# Mutations in a nanobody designed against a dimethyladenosine transferase

The target was a dimethyladenosine transferase from Actinomycetota, possibly a single domain of it.

Target sequence: MSQNDKQVSASREIAASAESLFKIVADASFHPVIDGSGTVRSSTGKSEPLRLGSKFGMNMKMGLPYRLTSTVVEFEQDRRIAWQHPGKHIWRYTFEPLDEVDGKPRTLVTETFDWAPSPIKFYIEGFGWPKRHKVNMAKTLEKLDAYVTNRASAL

Starting nanobody, numbered sequentially: QVQLVESGGGVVQPGRSLRLSCAASGSVSSIIVEGWYRQAPGKQRELVASILVEPGKTNYADSVKGRFTISRDNSKNTMYLQMNSLKPEDTAVYYCYAFALIWKTKDGAWFELYWGQGTQVTVSS

None of these binders was made or assayed; all structures and binding effects are predictions.

(1) Binder Leu52 was mutated to Ile and Trp110 to Glu. Leu52, in CDR2, had touched target Tyr123 and Phe127, with a backbone hydrogen bond to Tyr123; Trp110, in CDR3, had lain against target Arg67, Leu68 and Thr69. Predicted affinity rose, and the variant became the parent sequence. Ile52 kept only the packing on Tyr123, while Glu110 hydrogen-bonded to Thr69, suggesting that this target strand suits a polar partner. Binder Trp115 also gained contact with target Pro119.

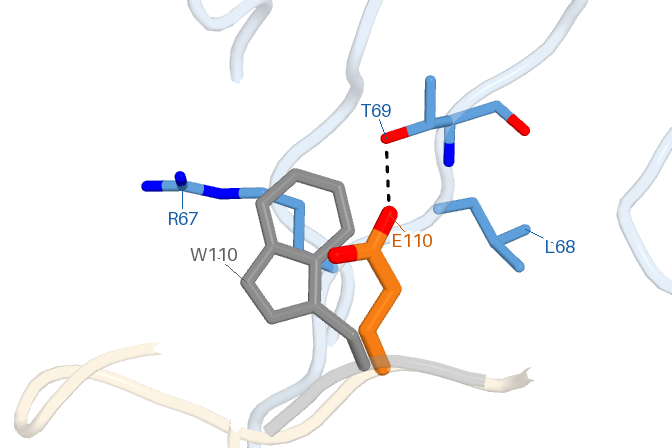
Trp110 to Glu beside target Arg67, Leu68 and Thr69, with the old side chain gray, the new one orange and target residues blue. These views use one predicted model apiece and draw its polar contacts as dashes; the text follows the consensus of the predictions, so the two can differ.

(2) Binder Ile32 was changed to Phe, Phe111 to Val and Leu113 to Arg. Ile32, in CDR1, had contacted target Tyr123; in CDR3, Phe111 had met target Tyr66, Leu68 and Pro86, and Leu113 target Lys88 and Pro119. Predicted affinity fell sharply, and the parent sequence was kept. No reliable complex was modelled, possibly because valine left a gap or arginine brought positive charge near Lys88.

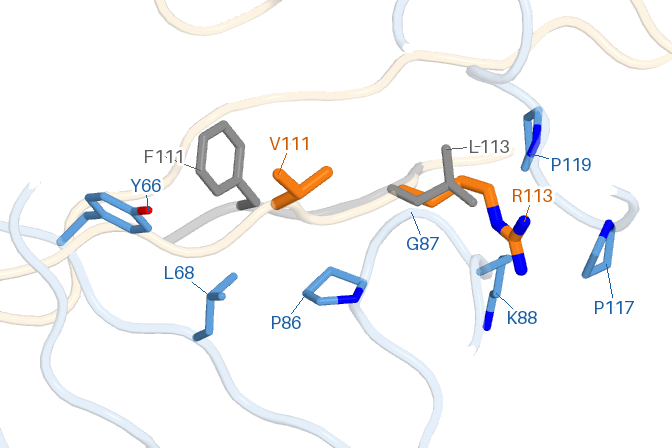
Phe111 to Val and Leu113 to Arg, overlaid on the parent pose near target Tyr66, Lys88 and Pro119.

(3) Two CDR3 mutations were combined, Tyr97 to Arg and Phe99 to Trp. Tyr97 had rested on target Pro119 and hydrogen-bonded to its backbone, and Phe99 had touched target Gly87 and Ile120. The variant was expected to be a much weaker binder and was discarded. Its placement was uncertain; these target loops may not accommodate a charge or a larger ring.

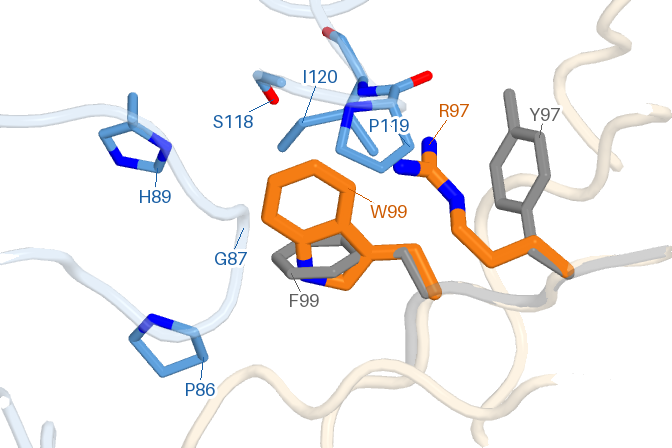
Tyr97 to Arg and Phe99 to Trp, overlaid on the parent pose near target Gly87, Pro119 and Ile120.

(4) Binder Val33 was mutated to Leu, Ile52 to Trp and Leu113 to Glu. Val33 had contacted target Ile120 and Tyr123, Ile52 the same tyrosine, and Leu113 target Lys88 and Pro119. Predicted affinity was far lower, leaving the parent sequence unchanged. No clear binding mode emerged. Crowding around Tyr123 or the loss of a nonpolar partner for Pro119 could have been responsible.

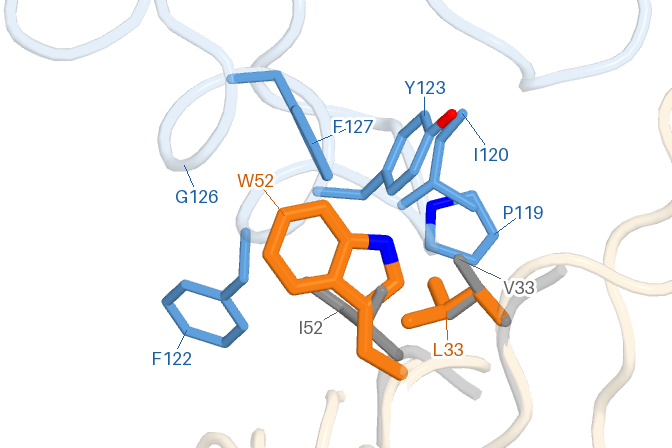
Val33 to Leu and Ile52 to Trp, overlaid on the parent pose near target Ile120, Tyr123 and Phe127.

(5) Binder Ser50, which had grazed target Phe122, was changed to Phe, and Leu113, beside target Lys88 and Pro119, to Met. The pair was predicted to be strongly deleterious and was dropped. The complex could not be modelled with confidence. Methionine preserves hydrophobicity, so the cause may have been its different shape or the added bulk at position 50.

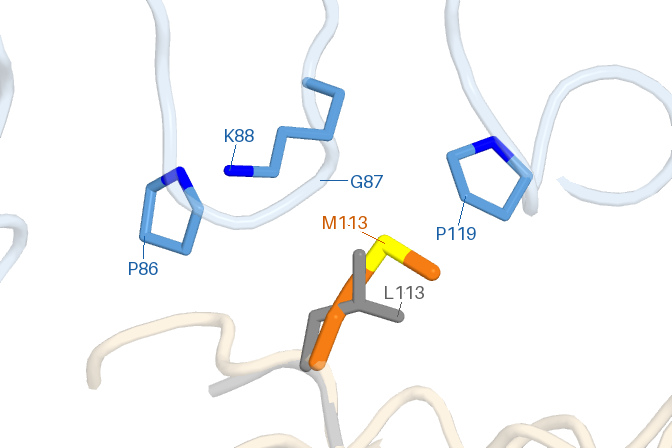
Leu113 to Met, overlaid on the parent pose near target Lys88 and Pro119.

(6) This variant changed binder Asn59 to Arg, Phe111 to Thr and Leu113 to Ile. On the target, Asn59 had touched Phe122; Phe111 had met Tyr66, Leu68 and Pro86; and Leu113 had met Lys88 and Pro119. Predicted affinity fell steeply, and the parent sequence stood. No dependable structure resulted, although the β-branched threonine and isoleucine may have fitted poorly.

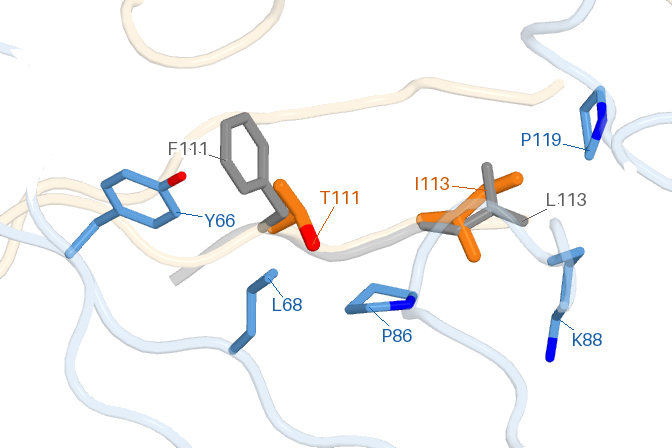
Phe111 to Thr and Leu113 to Ile, overlaid on the parent pose near target Tyr66, Pro86 and Pro119.

(7) Binder Ile32, against target Tyr123, was mutated to Tyr, and Tyr97, hydrogen-bonded to the target Pro119 backbone, to Trp. Predicted affinity was lower, and neither mutation was retained. Tyr32 still touched Tyr123, and Trp97 met target Pro119 and Ile120 without the hydrogen bond. Binder Leu47 and Trp115 lost contacts while Ile52, Lys57 and Phe99 gained some, suggesting that the larger rings shifted the interface.

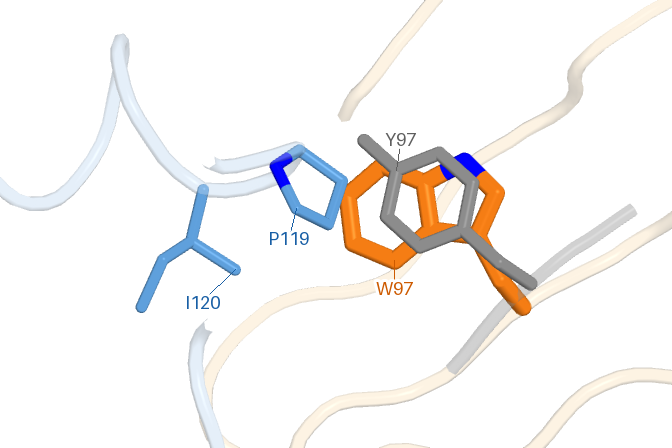
Tyr97 to Trp beside target Pro119 and Ile120.

(8) Binder Ser50 was changed to Gly, Glu54 to Ser and Phe99 to Gln. Ser50 had brushed target Phe122, Glu54 had lacked a consistent partner, and Phe99 had sat against target Gly87 and Ile120. A much weaker binder was expected, so the parent sequence was kept. The binding geometry was unresolved; glutamine may have been a poor substitute for the nonpolar ring.

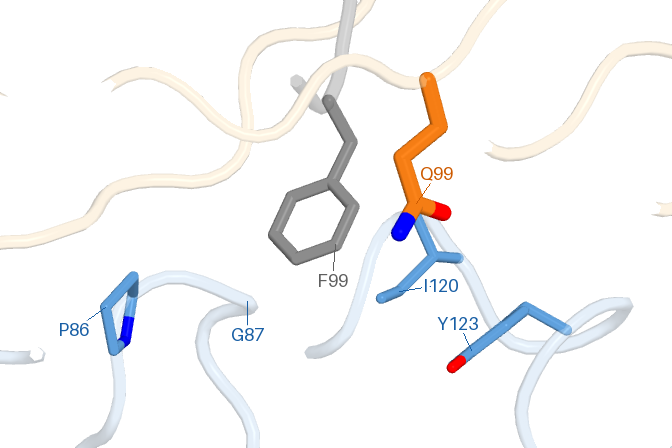
Phe99 to Gln with target Pro86, Gly87, Ile120 and Tyr123.

(9) Binder Ile32 was mutated to Leu, Pro55 to Arg and Phe111 to Gln. Ile32 had touched target Tyr123, Pro55 had made no stable contact, and Phe111 had met target Tyr66, Leu68 and Pro86. Predicted affinity rose markedly, and this became the parent sequence. Leu32 and Gln111 preserved the earlier packing, and Gln111 added a main-chain hydrogen bond with the target Arg67 backbone. Arg55 lay against target Phe127 and hydrogen-bonded to the backbone of target Gly126. Elsewhere, binder Tyr37 bonded to the target Pro119 backbone and Ile52 reached target Phe122 and Phe127, while binder Leu47 and Tyr97 lost some packing. The new hydrogen bonds plausibly helped, but no mutation could be credited alone.

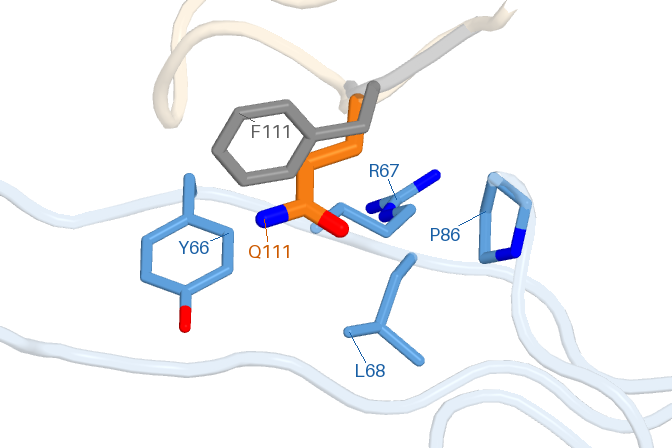
Phe111 to Gln beside target Tyr66, Arg67, Leu68 and Pro86.

(10) Binder Thr58, in marginal contact with target Phe122, was changed to Tyr, and Leu113, against target Lys88 and Pro119, to Arg. The combination was predicted to be highly deleterious and was set aside. As in variant 2, no convincing complex formed, consistent with arginine being unsuitable near Lys88, although Tyr58 may have contributed.

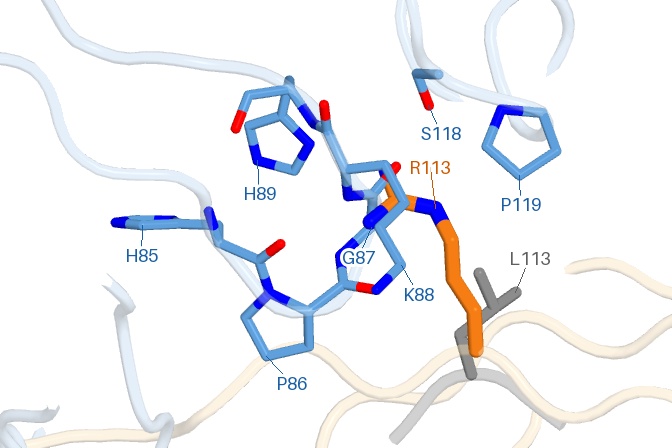
Leu113 to Arg, overlaid on the parent pose near target Lys88 and Pro119.

(11) Binder Glu34 was mutated to Met, Lys104 to Ser and Ala109 to Leu. Only Ala109 had engaged the target steadily, through a backbone-to-backbone hydrogen bond with Arg67. Predicted affinity fell, and the parent sequence remained. Leu109 kept that bond and touched target Tyr66, but binder Tyr97 and Gln111 lost contact with target Ile120 and Leu68, respectively. Those losses may have outweighed the gain.

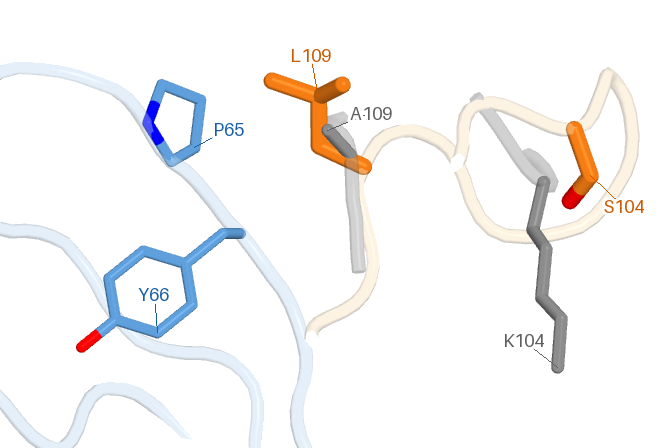
Ala109 to Leu and Lys104 to Ser with target Pro65 and Tyr66.

(12) This variant changed binder Glu54 to Ile, Leu101 to Val and Gln111 to Leu. The first two had grazed target Phe127 and Tyr66, respectively; Gln111 had contacted target Tyr66, Leu68 and Pro86 and paired with the Arg67 backbone. It was expected to be a weaker binder and was not kept. Ile54 still grazed Phe127, Val101 had no steady partner, and Leu111 retained only Tyr66. Binder Glu110 also lost its bond to target Thr69, suggesting that CDR3 had loosened from the strand.

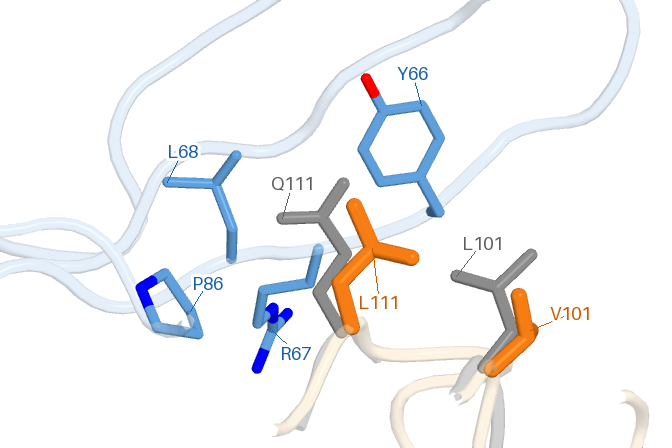
Gln111 to Leu and Leu101 to Val with target Tyr66, Arg67, Leu68 and Pro86.

(13) Binder Ala109, paired with the target Arg67 backbone, was mutated to Asp, and Leu113, next to target Lys88 and Pro119, to Phe. Predicted affinity was much lower, and both mutations were dropped. The nanobody could not be placed reliably. The ring may have been too large at 113, or aspartate unsuited to nonpolar surroundings at 109.

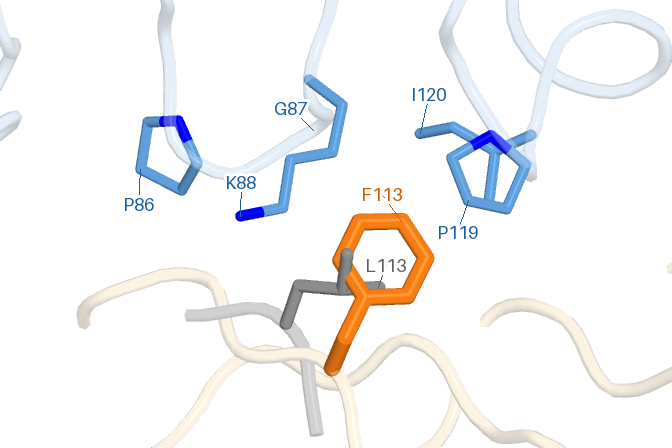
Leu113 to Phe, overlaid on the parent pose near target Lys88, Pro119 and Ile120.

(14) Binder Val28 was changed to Ile, Ser30 to Arg and Ala109 to Leu. The two CDR1 residues had made no lasting contact, and Ala109 had paired with the target Arg67 backbone. Together the mutations were predicted to be beneficial, giving a new parent sequence. Leu109 kept the pairing and met target Leu64 and Tyr66, Arg30 brushed Leu64, and Ile28 remained without a partner. Binder Ser50 gained packing against target Phe122, while Gln111 lost target Pro86. Covering the hydrophobic Leu64 may have helped, but Ala109 to Leu also occurred in variant 11, so any benefit seemed to depend on the accompanying mutations.

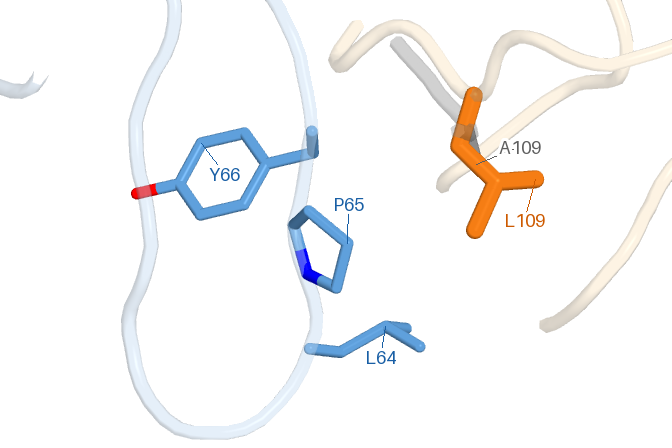
Ala109 to Leu beside target Leu64, Pro65 and Tyr66.

(15) Binder Asn59 was mutated to Ile, Phe99 to Val and Leu109 to Phe. On the target, Asn59 had touched Phe122; Phe99 had met Pro86, Gly87, Ile120 and Tyr123; and Leu109 had engaged Leu64, Tyr66 and the Arg67 backbone. Predicted affinity fell greatly, and the parent sequence was retained. No well-defined complex was obtained, perhaps because valine could not fill the space left by Phe99.

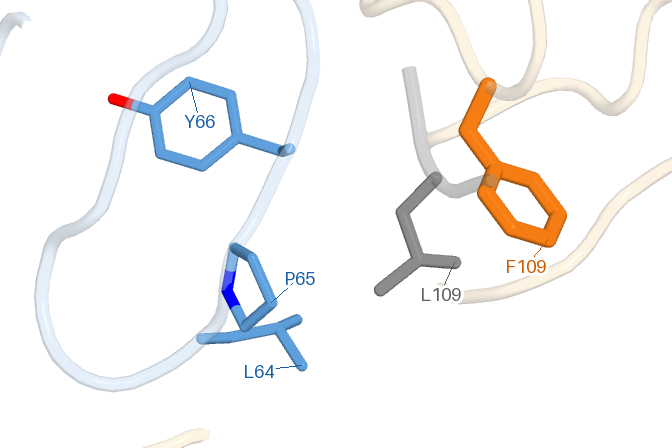
Leu109 to Phe with target Leu64, Pro65 and Tyr66.

(16) Binder Arg30, which had skimmed target Leu64, was changed to Phe, and Phe99, among target Pro86, Gly87, Ile120 and Tyr123, to Met. Predicted affinity was lower, and the variant was not adopted. Phe30 likewise only skimmed Leu64, Met99 kept just Pro86 and Ile120, and binder Ser50 lost its packing on target Phe122. A flexible hydrophobic chain apparently replaced the ring only in part.

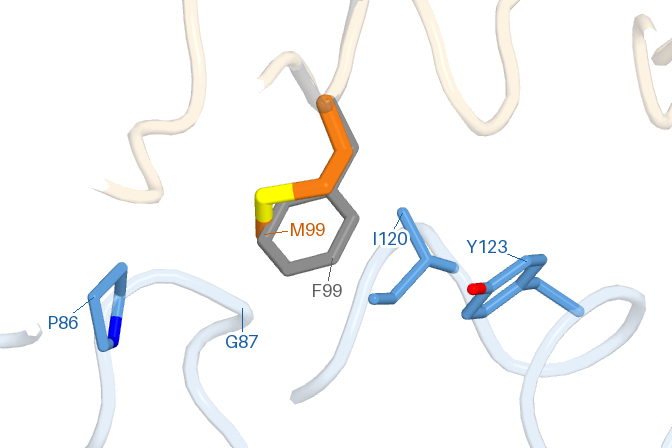
Phe99 to Met beside target Pro86, Gly87, Ile120 and Tyr123.

Variant 14, which also carried the mutations of variants 1 and 9, was the best design. Its interface was modelled with confidence, and its predicted affinity was far higher than that of the starting nanobody.

Final sequence: QVQLVESGGGVVQPGRSLRLSCAASGSISRILVEGWYRQAPGKQRELVASIIVERGKTNYADSVKGRFTISRDNSKNTMYLQMNSLKPEDTAVYYCYAFALIWKTKDGLEQELYWGQGTQVTVSS

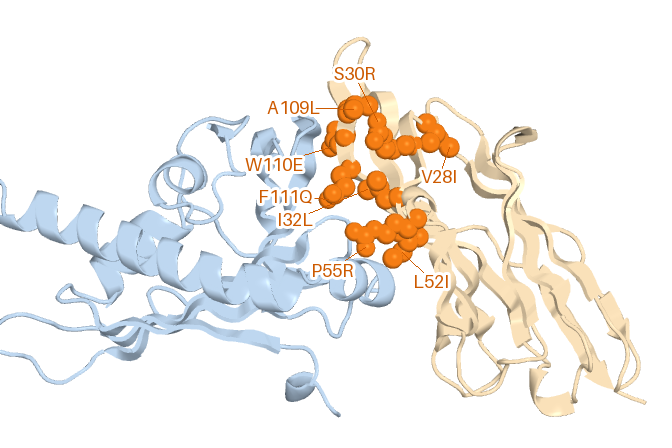
The final complex, with the target pale blue, the binder pale orange and side chains that differ from the start as orange spheres.

The predictions favored nonpolar binder side chains against the target loops bearing Pro86 and Pro119, chiefly Phe99 and Leu113, supported by Tyr37 and Tyr97. At the target helix around Tyr123, they favored medium-sized aliphatic residues (binder Leu32, Val33 and Ile52), with Arg55 reaching the target backbone. Along the target strand from Tyr66 to Thr69, they favored backbone pairing, hydrophobic binder Leu109, and polar Glu110 and Gln111. Changes to avoid were replacement of binder Tyr97, Phe99 or Leu113, even by similar residues, and aromatic bulk at binder positions 32, 50 or 52, all of which accompanied lower predicted affinity. No mutation was examined alone, so each preference remains an inference.